# Point mutations at the interface between a nanobody and a Pseudonocardia ACT domain-containing protein

The starting design was a 115-residue nanobody (VHH), placed against the β-strands and adjoining loops of an ACT domain-containing protein from Pseudonocardia.

Target sequence: MTAALLPAPTAPDVPEMPDHMSVTVAVTGGLDGVQRVVTLLRGRGYPVRGLTADLADDDTGALGVRLPLTAEEAELLVARLHRLPAVLHATVG

Starting nanobody: QLQLVESGGGLVQAGGSMRLSCAASRNIRRYEVGWHRQAPGKQRELVAKILVKFTSYADSVKGRFTISRDNTKNTVYLQMNSLKVEDTAVYYCAATDLKIKETYWGQGTQVTVSS

Predicted starting complex, target first:
Amino acid sequence: MTAALLPAPTAPDVPEMPDHMSVTVAVTGGLDGVQRVVTLLRGRGYPVRGLTADLADDDTGALGVRLPLTAEEAELLVARLHRLPAVLHATVG
Amino acid sequence: QLQLVESGGGLVQAGGSMRLSCAASRNIRRYEVGWHRQAPGKQRELVAKILVKFTSYADSVKGRFTISRDNTKNTVYLQMNSLKVEDTAVYYCAATDLKIKETYWGQGTQVTVSS
């Protein structure tokens, strides 16, 4: 048995969140637009940590997606999102 | 045709605060609204934008500036705190209808931060 103490834990003893990016996505088609974005995120295995949506009216809305990506990976996600007909605009931030 | 009118600019001491307003002539709930600024001899740059409840900021203003909206007044605000001399610029409100890709601009309001 070692007599040495383990390094003191940092307090609080909560796992550090990975670095994450926020991506904002403007959609058309209401909940159908939201569903299409979620389908892309799930289908490509993106590690989504937060997902929020708000509809401005019956046809226009926005999603915020929070996930641990590098800047390069976030640019690829934005490009993929722009290919969806329901996506009006997507940006990091 | 959407019209935007900025107000609230003026002279302020460094370290001070100021709130800009962008009043729209009609409902802007579905528009992406942004504040841009242009200092003399520089390119116009995006400072902050808001789409529904989602906000984004230029790195140079994060933690100091807050964009918000009041849909009952068709107005978007920019709260600017901890102002620096380099924040001196004409500030423009812009609203974009993302479906038709049309952007409407206000006339601009001058913000001058003195040391």

Residues are numbered sequentially along each chain, not by an antibody scheme. All structures and changes in binding were computed from a model of the interface, and none was measured.

In the nanobody's CDR2, L51 lay against target A26 and A62, V52 against target D54 and A62, and K53 against target D54, while F54 covered target T24, T52, A62, L63 and G64. In CDR3, L98 rested on target L88 and H89, K99 met target L88 and formed a salt bridge with target D59, and K101 hydrogen-bonded to the backbone of target L88. CDR1 faced a loop, with R29 hydrogen-bonded to the backbone of target L55 and A56, and R30 against target T60.

## 1. E32->D

The CDR1 mutation E32->D was predicted to weaken binding greatly. The glutamate had only grazed target H89, yet with aspartate, which carries the same charge on a shorter chain, the nanobody could not be placed reliably. So faint a contact did not explain the loss. The starting design remained the current lead.

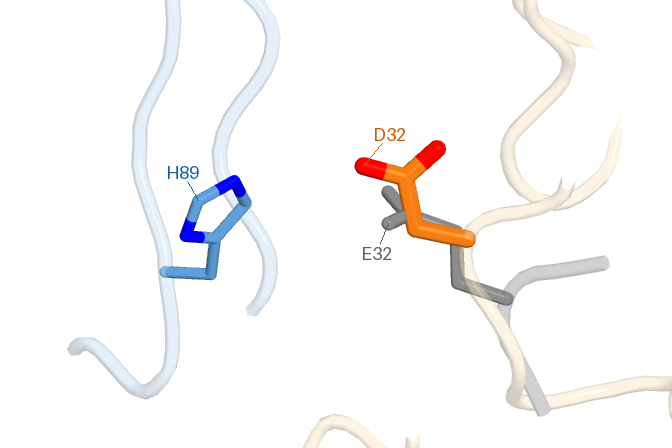
Nanobody E32->D beside target H89, with the old side chain in gray, the new one in orange and the target in blue. Dashes in these pictures mark polar contacts in a single prediction; a bond that most other predictions lack is treated as absent in the text.

## 2. K49->N

With K49->N in CDR2, the modelled interface deteriorated. The lysine had made marginal contact with T91 on a target strand, and the variant's position on the target was uncertain. The length or charge of lysine may have mattered, although the contacts gave little evidence for either. Lysine was retained.

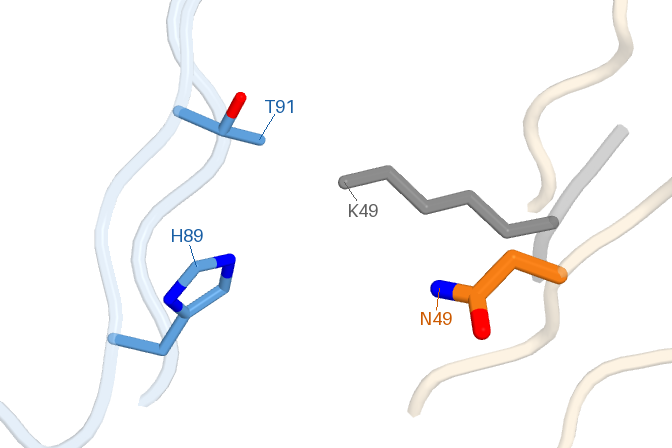
Nanobody K49->N with target H89 and T91.

## 3. V52->W

V52->W, also in CDR2, came out behind in the prediction and was discarded. Valine had fitted against target D54 and A62, whereas no dependable arrangement emerged for tryptophan. The large indole ring plausibly needed more room than was available so close to the target's strands.

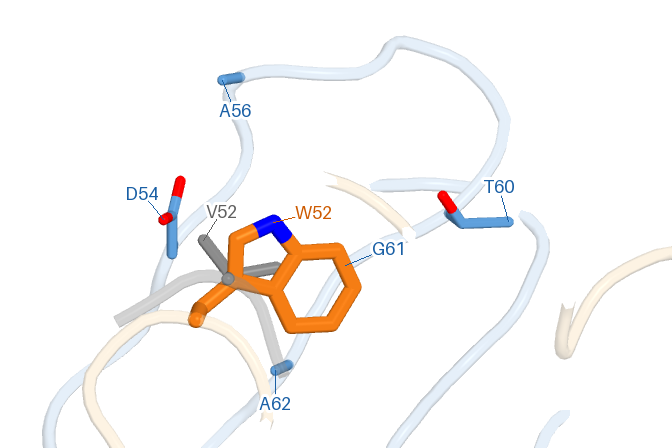
Nanobody V52->W with target D54, A56, T60 and A62.

## 4. L51->M

The CDR2 mutation L51->M was predicted to be deleterious. Leucine had covered the small nonpolar side chains of target A26 and A62, and the methionine variant lacked a well-defined binding mode. Both residues are hydrophobic, so the branched, less flexible leucine may simply have matched this surface better. It stayed in the current lead.

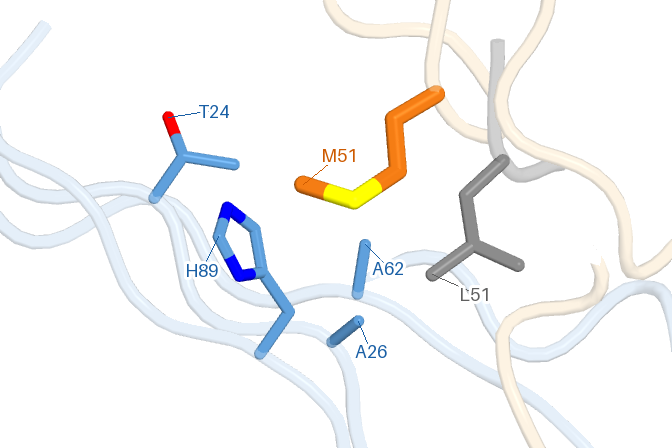
Nanobody L51->M with target T24, A26, A62 and H89.

## 5. E32->R

A nanobody carrying E32->R in CDR1 was expected to be a weaker binder and was not kept. The mutation reversed the charge near target H89 and left the complex poorly defined. Since both a shorter acid and a longer base had lost ground, glutamate might have helped to organize the nanobody's own loops, a possibility its slight target contact could not settle.

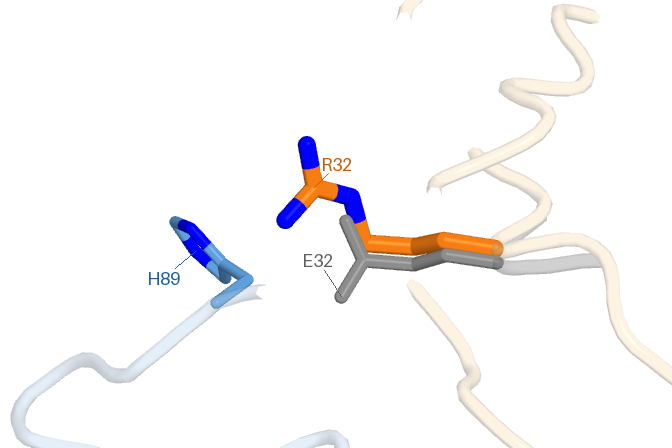
Nanobody E32->R beside target H89.

## 6. K99->L

The modelled interface deteriorated sharply with K99->L in CDR3. Lysine had paired its charged tip with target D59 while also lying against target L88. Leucine offers nonpolar surface but cannot form a salt bridge, which is a likely reason for the loss, though the variant could not be positioned well enough to confirm it. The current lead was unchanged.

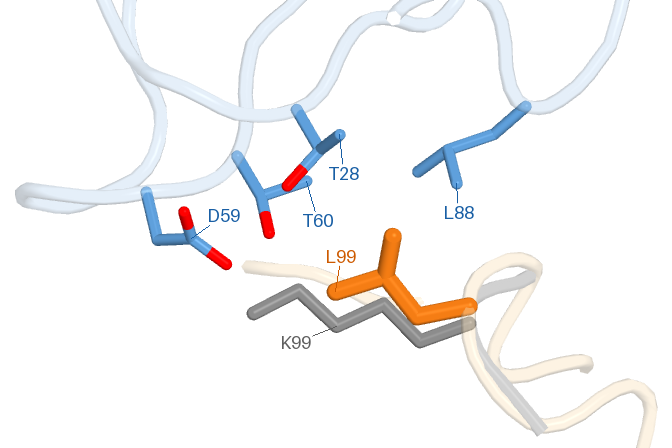
Nanobody K99->L, laid onto the earlier design's pose, with target T28, D59, T60 and L88.

## 7. K53->F

In CDR2, K53->F was predicted to weaken binding and was set aside. The lysine had run alongside target D54, and no trustworthy placement was found for its replacement. A rigid aromatic ring may have fitted poorly beside this acidic strand residue, although the trial did not separate shape from the removal of positive charge.

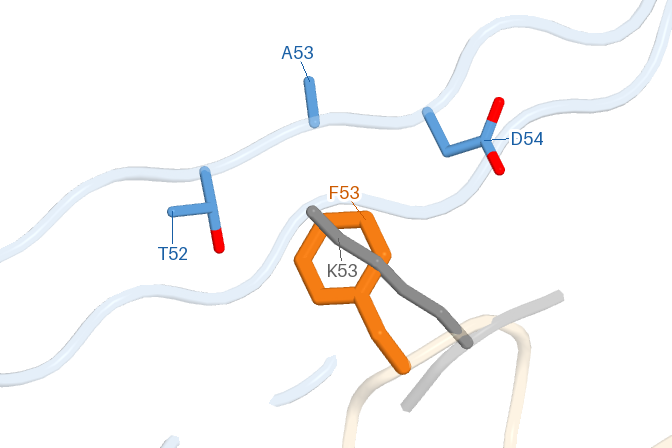
Nanobody K53->F with target T52, A53 and D54.

## 8. R30->N

The CDR1 variant R30->N came out behind the current lead in the prediction. Arginine had leaned on target T60, in a loop rich in aspartate, while the variant's contacts remained unresolved. A short neutral amide may have complemented that loop less well. The mutation was dropped.

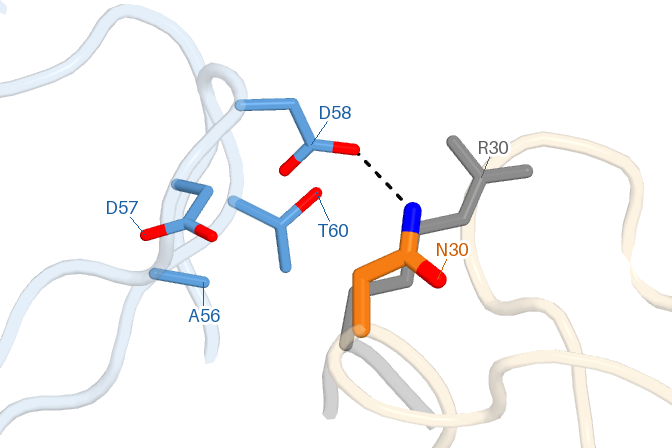
Nanobody R30->N with target A56, D57, D58 and T60.

## 9. L98->F

With L98->F in CDR3, the modelled interface improved. Phenylalanine kept the leucine's partners, target L88 and H89, and its flat ring probably offered them a broader surface. Elsewhere, nanobody K99 gained contact with target T60 as nanobody R30 lost it. Hydrogen bonds from nanobody R29 and K101 to the backbone of target L55 and L88, respectively, also disappeared. Despite these losses, the variant became the current lead.

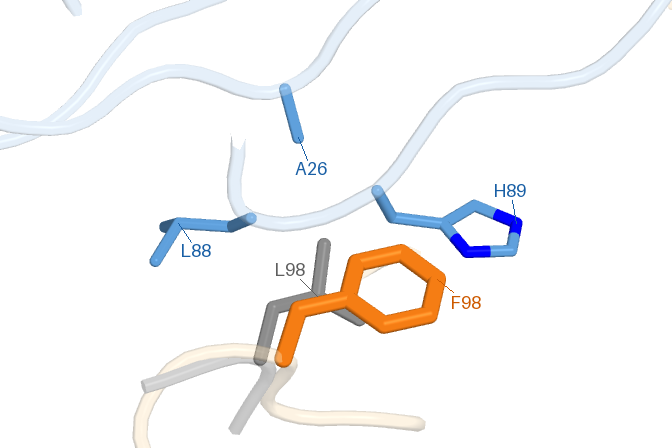
Nanobody L98->F with target A26, L88 and H89.

## 10. K53->I

The CDR2 mutation K53->I was predicted to be neutral. In the current lead the lysine only brushed target D54, and isoleucine made fuller contact without any clear gain. A positive charge therefore seemed dispensable here, even beside an aspartate. The mutation was not carried forward from this trial.

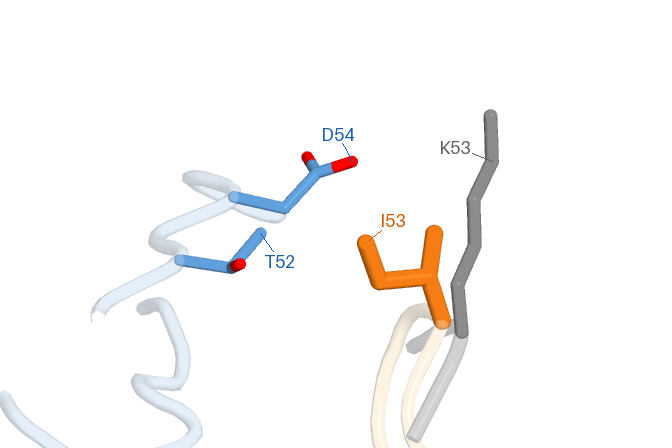
Nanobody K53->I with target T52 and D54.

## 11. F54->S

F54->S in CDR2 was predicted to be strongly deleterious. The phenyl ring had spanned target T24, T52, A62, L63 and G64, and without it the nanobody found no convincing position. A small polar serine could hardly cover the same stretch of sheet, which suggested that the ring served as an anchor. Phenylalanine was kept.

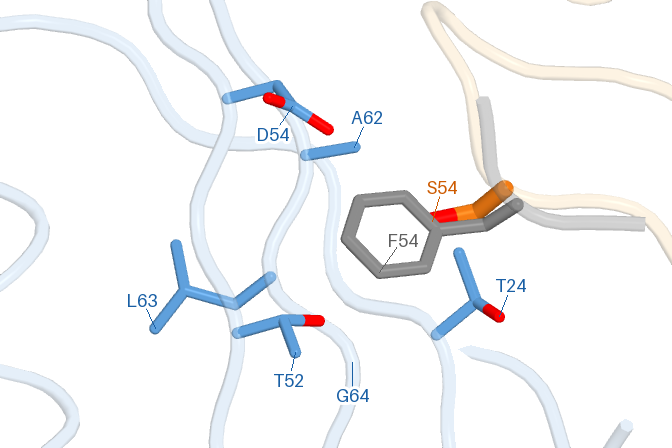
Nanobody F54->S with target T24, T52, A62, L63 and G64.

## 12. K99->N

The CDR3 variant K99->N was expected to be a much weaker binder and was discarded. Lysine had formed the salt bridge to target D59 and touched target T60 and L88, whereas the asparagine complex was too uncertain to interpret. Nonpolar and polar replacements had now both fared badly, pointing to a need for the lysine's charge, its reach, or both.

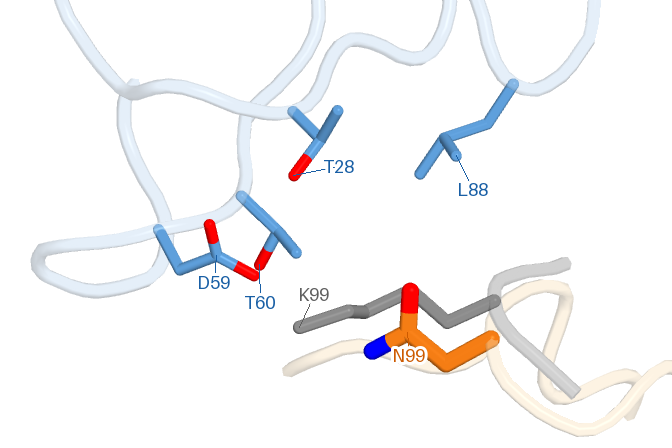
Nanobody K99->N, laid onto the earlier design's pose, with target T28, D59, T60 and L88.

## 13. V52->G

In CDR2, V52->G was predicted to strengthen binding. Glycine gave up most of the valine's contact with target D54 and A62, but the neighbouring nanobody residue, K53, gained a backbone hydrogen bond to target D54. Removing the side chain may have let the loop approach the strand or adopt a more suitable conformation, a reading consistent with the earlier setback with tryptophan. The mutation joined L98->F in the current lead.

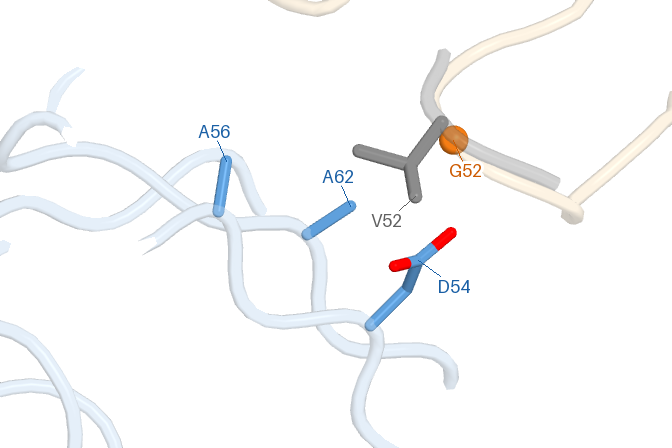
Nanobody V52->G with target D54, A56 and A62.

## 14. K53->I

K53->I, now made next to G52 in CDR2, came out ahead in the prediction. Lysine had been lying against target T52; isoleucine lay against target D54 instead and preserved the backbone hydrogen bond to it. The same mutation had been neutral in trial 10, and the two backgrounds differed only by V52->G. Its benefit thus appeared to depend on the glycine, perhaps because the adjusted loop better accommodated a β-branched side chain. The current lead took up I53.

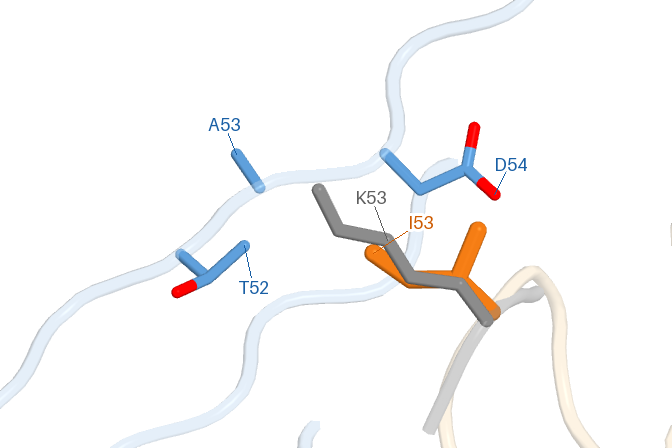
Nanobody K53->I with target T52, A53 and D54.

## 15. F98->Y

The modelled interface was about as favorable with F98->Y in CDR3 as without it. Tyrosine stayed against target L88 and H89 and added a hydrogen bond to the histidine, while nanobody R29 picked up contact with target D57. The new bond may only have repaid the cost of taking a hydroxyl group out of water. Phenylalanine remained in the current lead.

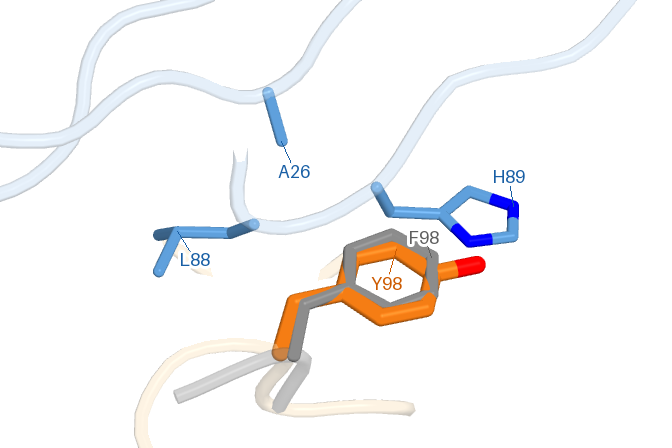
Nanobody F98->Y with target A26, L88 and H89.

## 16. R30->S

R30->S in CDR1 came out level in the prediction and was not adopted. By this stage the arginine scarcely reached target T60, and serine only skimmed target D57 and T60. Nanobody R29 gained contact with target D57, while nanobody S56 lost contact with target G93. Neither length nor charge seemed essential here, so the earlier loss with asparagine may have been specific to that residue or to the starting design.

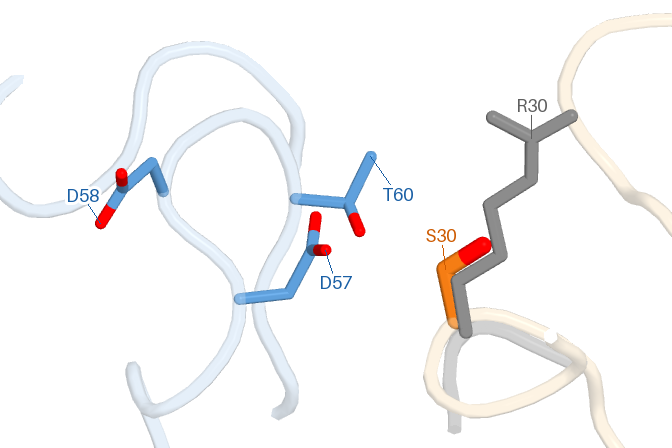
Nanobody R30->S with target D57, D58 and T60.

## 17. F98->W

The CDR3 mutation F98->W was predicted to be beneficial. Tryptophan retained target L88 and H89 as partners and extended to target A26. Nanobody L51 also gained contact with target T24, and nanobody R29 with target D57. Taken with the leucine, phenylalanine and tyrosine variants, this suggested that the site rewarded a larger aromatic surface more than an added polar group. The variant became the current lead.

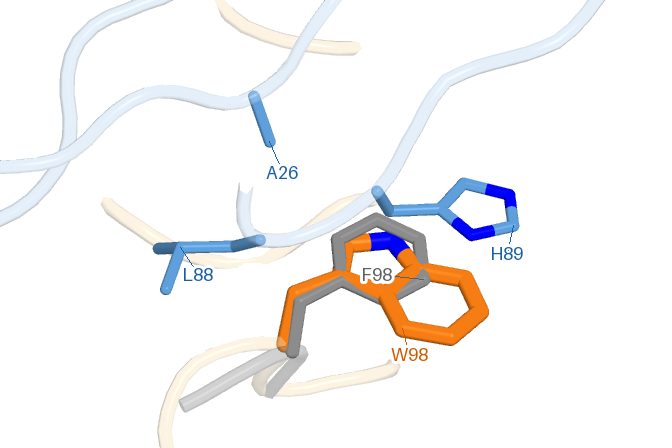
Nanobody F98->W with target A26, L88 and H89.

## 18. R30->Y

R30->Y in CDR1 was predicted to leave binding essentially unchanged. Arginine now rested on target D57, and tyrosine reached both target D57 and T60, but nanobody K99 lost its contact with target L88. The gain and the loss may have offset each other. Arginine was retained.

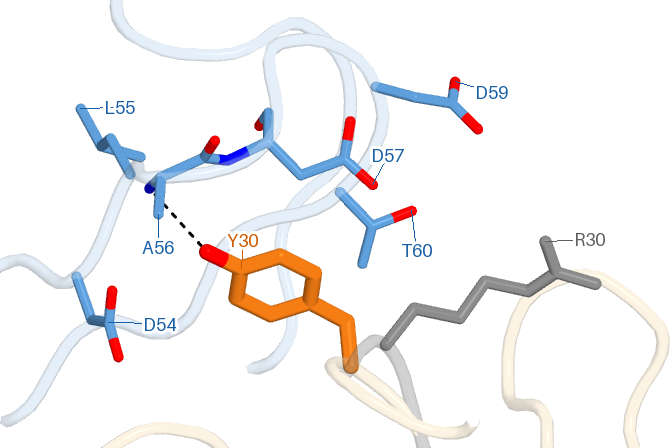
Nanobody R30->Y with target A56, D57, D59 and T60.

## The resulting design and the target's preferences

The best design was that of trial 17, which differed from the start by V52->G, K53->I and L98->W. It came out far ahead of the starting nanobody in the prediction, although its interface was modelled with only moderate confidence.

Final nanobody: QLQLVESGGGLVQAGGSMRLSCAASRNIRRYEVGWHRQAPGKQRELVAKILGIFTSYADSVKGRFTISRDNTKNTVYLQMNSLKVEDTAVYYCAATDWKIKETYWGQGTQVTVSS

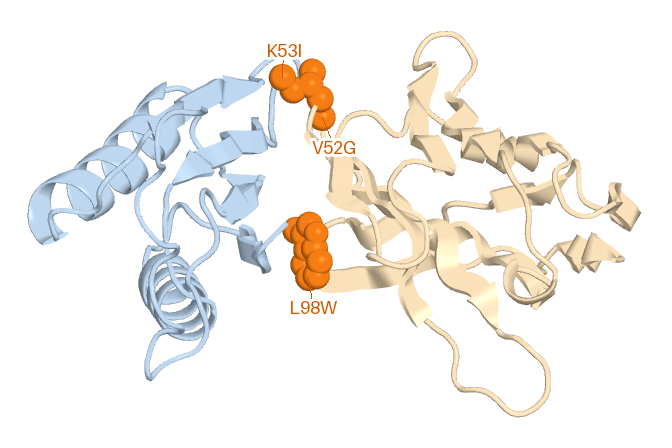
The whole final complex, with the target in pale blue, the nanobody in pale orange and the side chains that differ from the start as orange spheres.

The predictions favored a binder that covered the target's strands with well-fitted hydrophobic side chains. Nanobody F54 spanned the patch around target T24, T52 and A62 to G64, and nanobody L51 covered target T24, A26 and A62. At nanobody position 98, facing target A26, L88 and H89, a large aromatic residue was preferred, with tryptophan the best of those tried. Beside target D54, the preference was for glycine at nanobody position 52, accompanied by a backbone hydrogen bond from position 53. Isoleucine at position 53 helped only once the glycine was present.

The predictions also favored keeping nanobody K99, E32 and K49. K99 was tested while it formed a salt bridge with target D59, but in the final model its only clear partner was target L88, so the importance of its charge there remained uncertain. The target contacts of the other two residues were too slight to explain their sensitivity. Nanobody position 30 was more permissive in the later designs, accepting serine or tyrosine without gain, although asparagine had been unfavorable at the start.

On these predictions, the nanobody changes most worth avoiding were replacing the ring of F54 with a small polar group, exchanging K99 for a shorter uncharged residue, and shortening E32 to aspartate. Methionine at position 51 and bulky aromatics at positions 52 and 53 were also disfavored. Added bulk paid off over target L88 and H89, whereas beside target D54 the modelled interface did best with a compact loop able to hydrogen-bond through its backbone.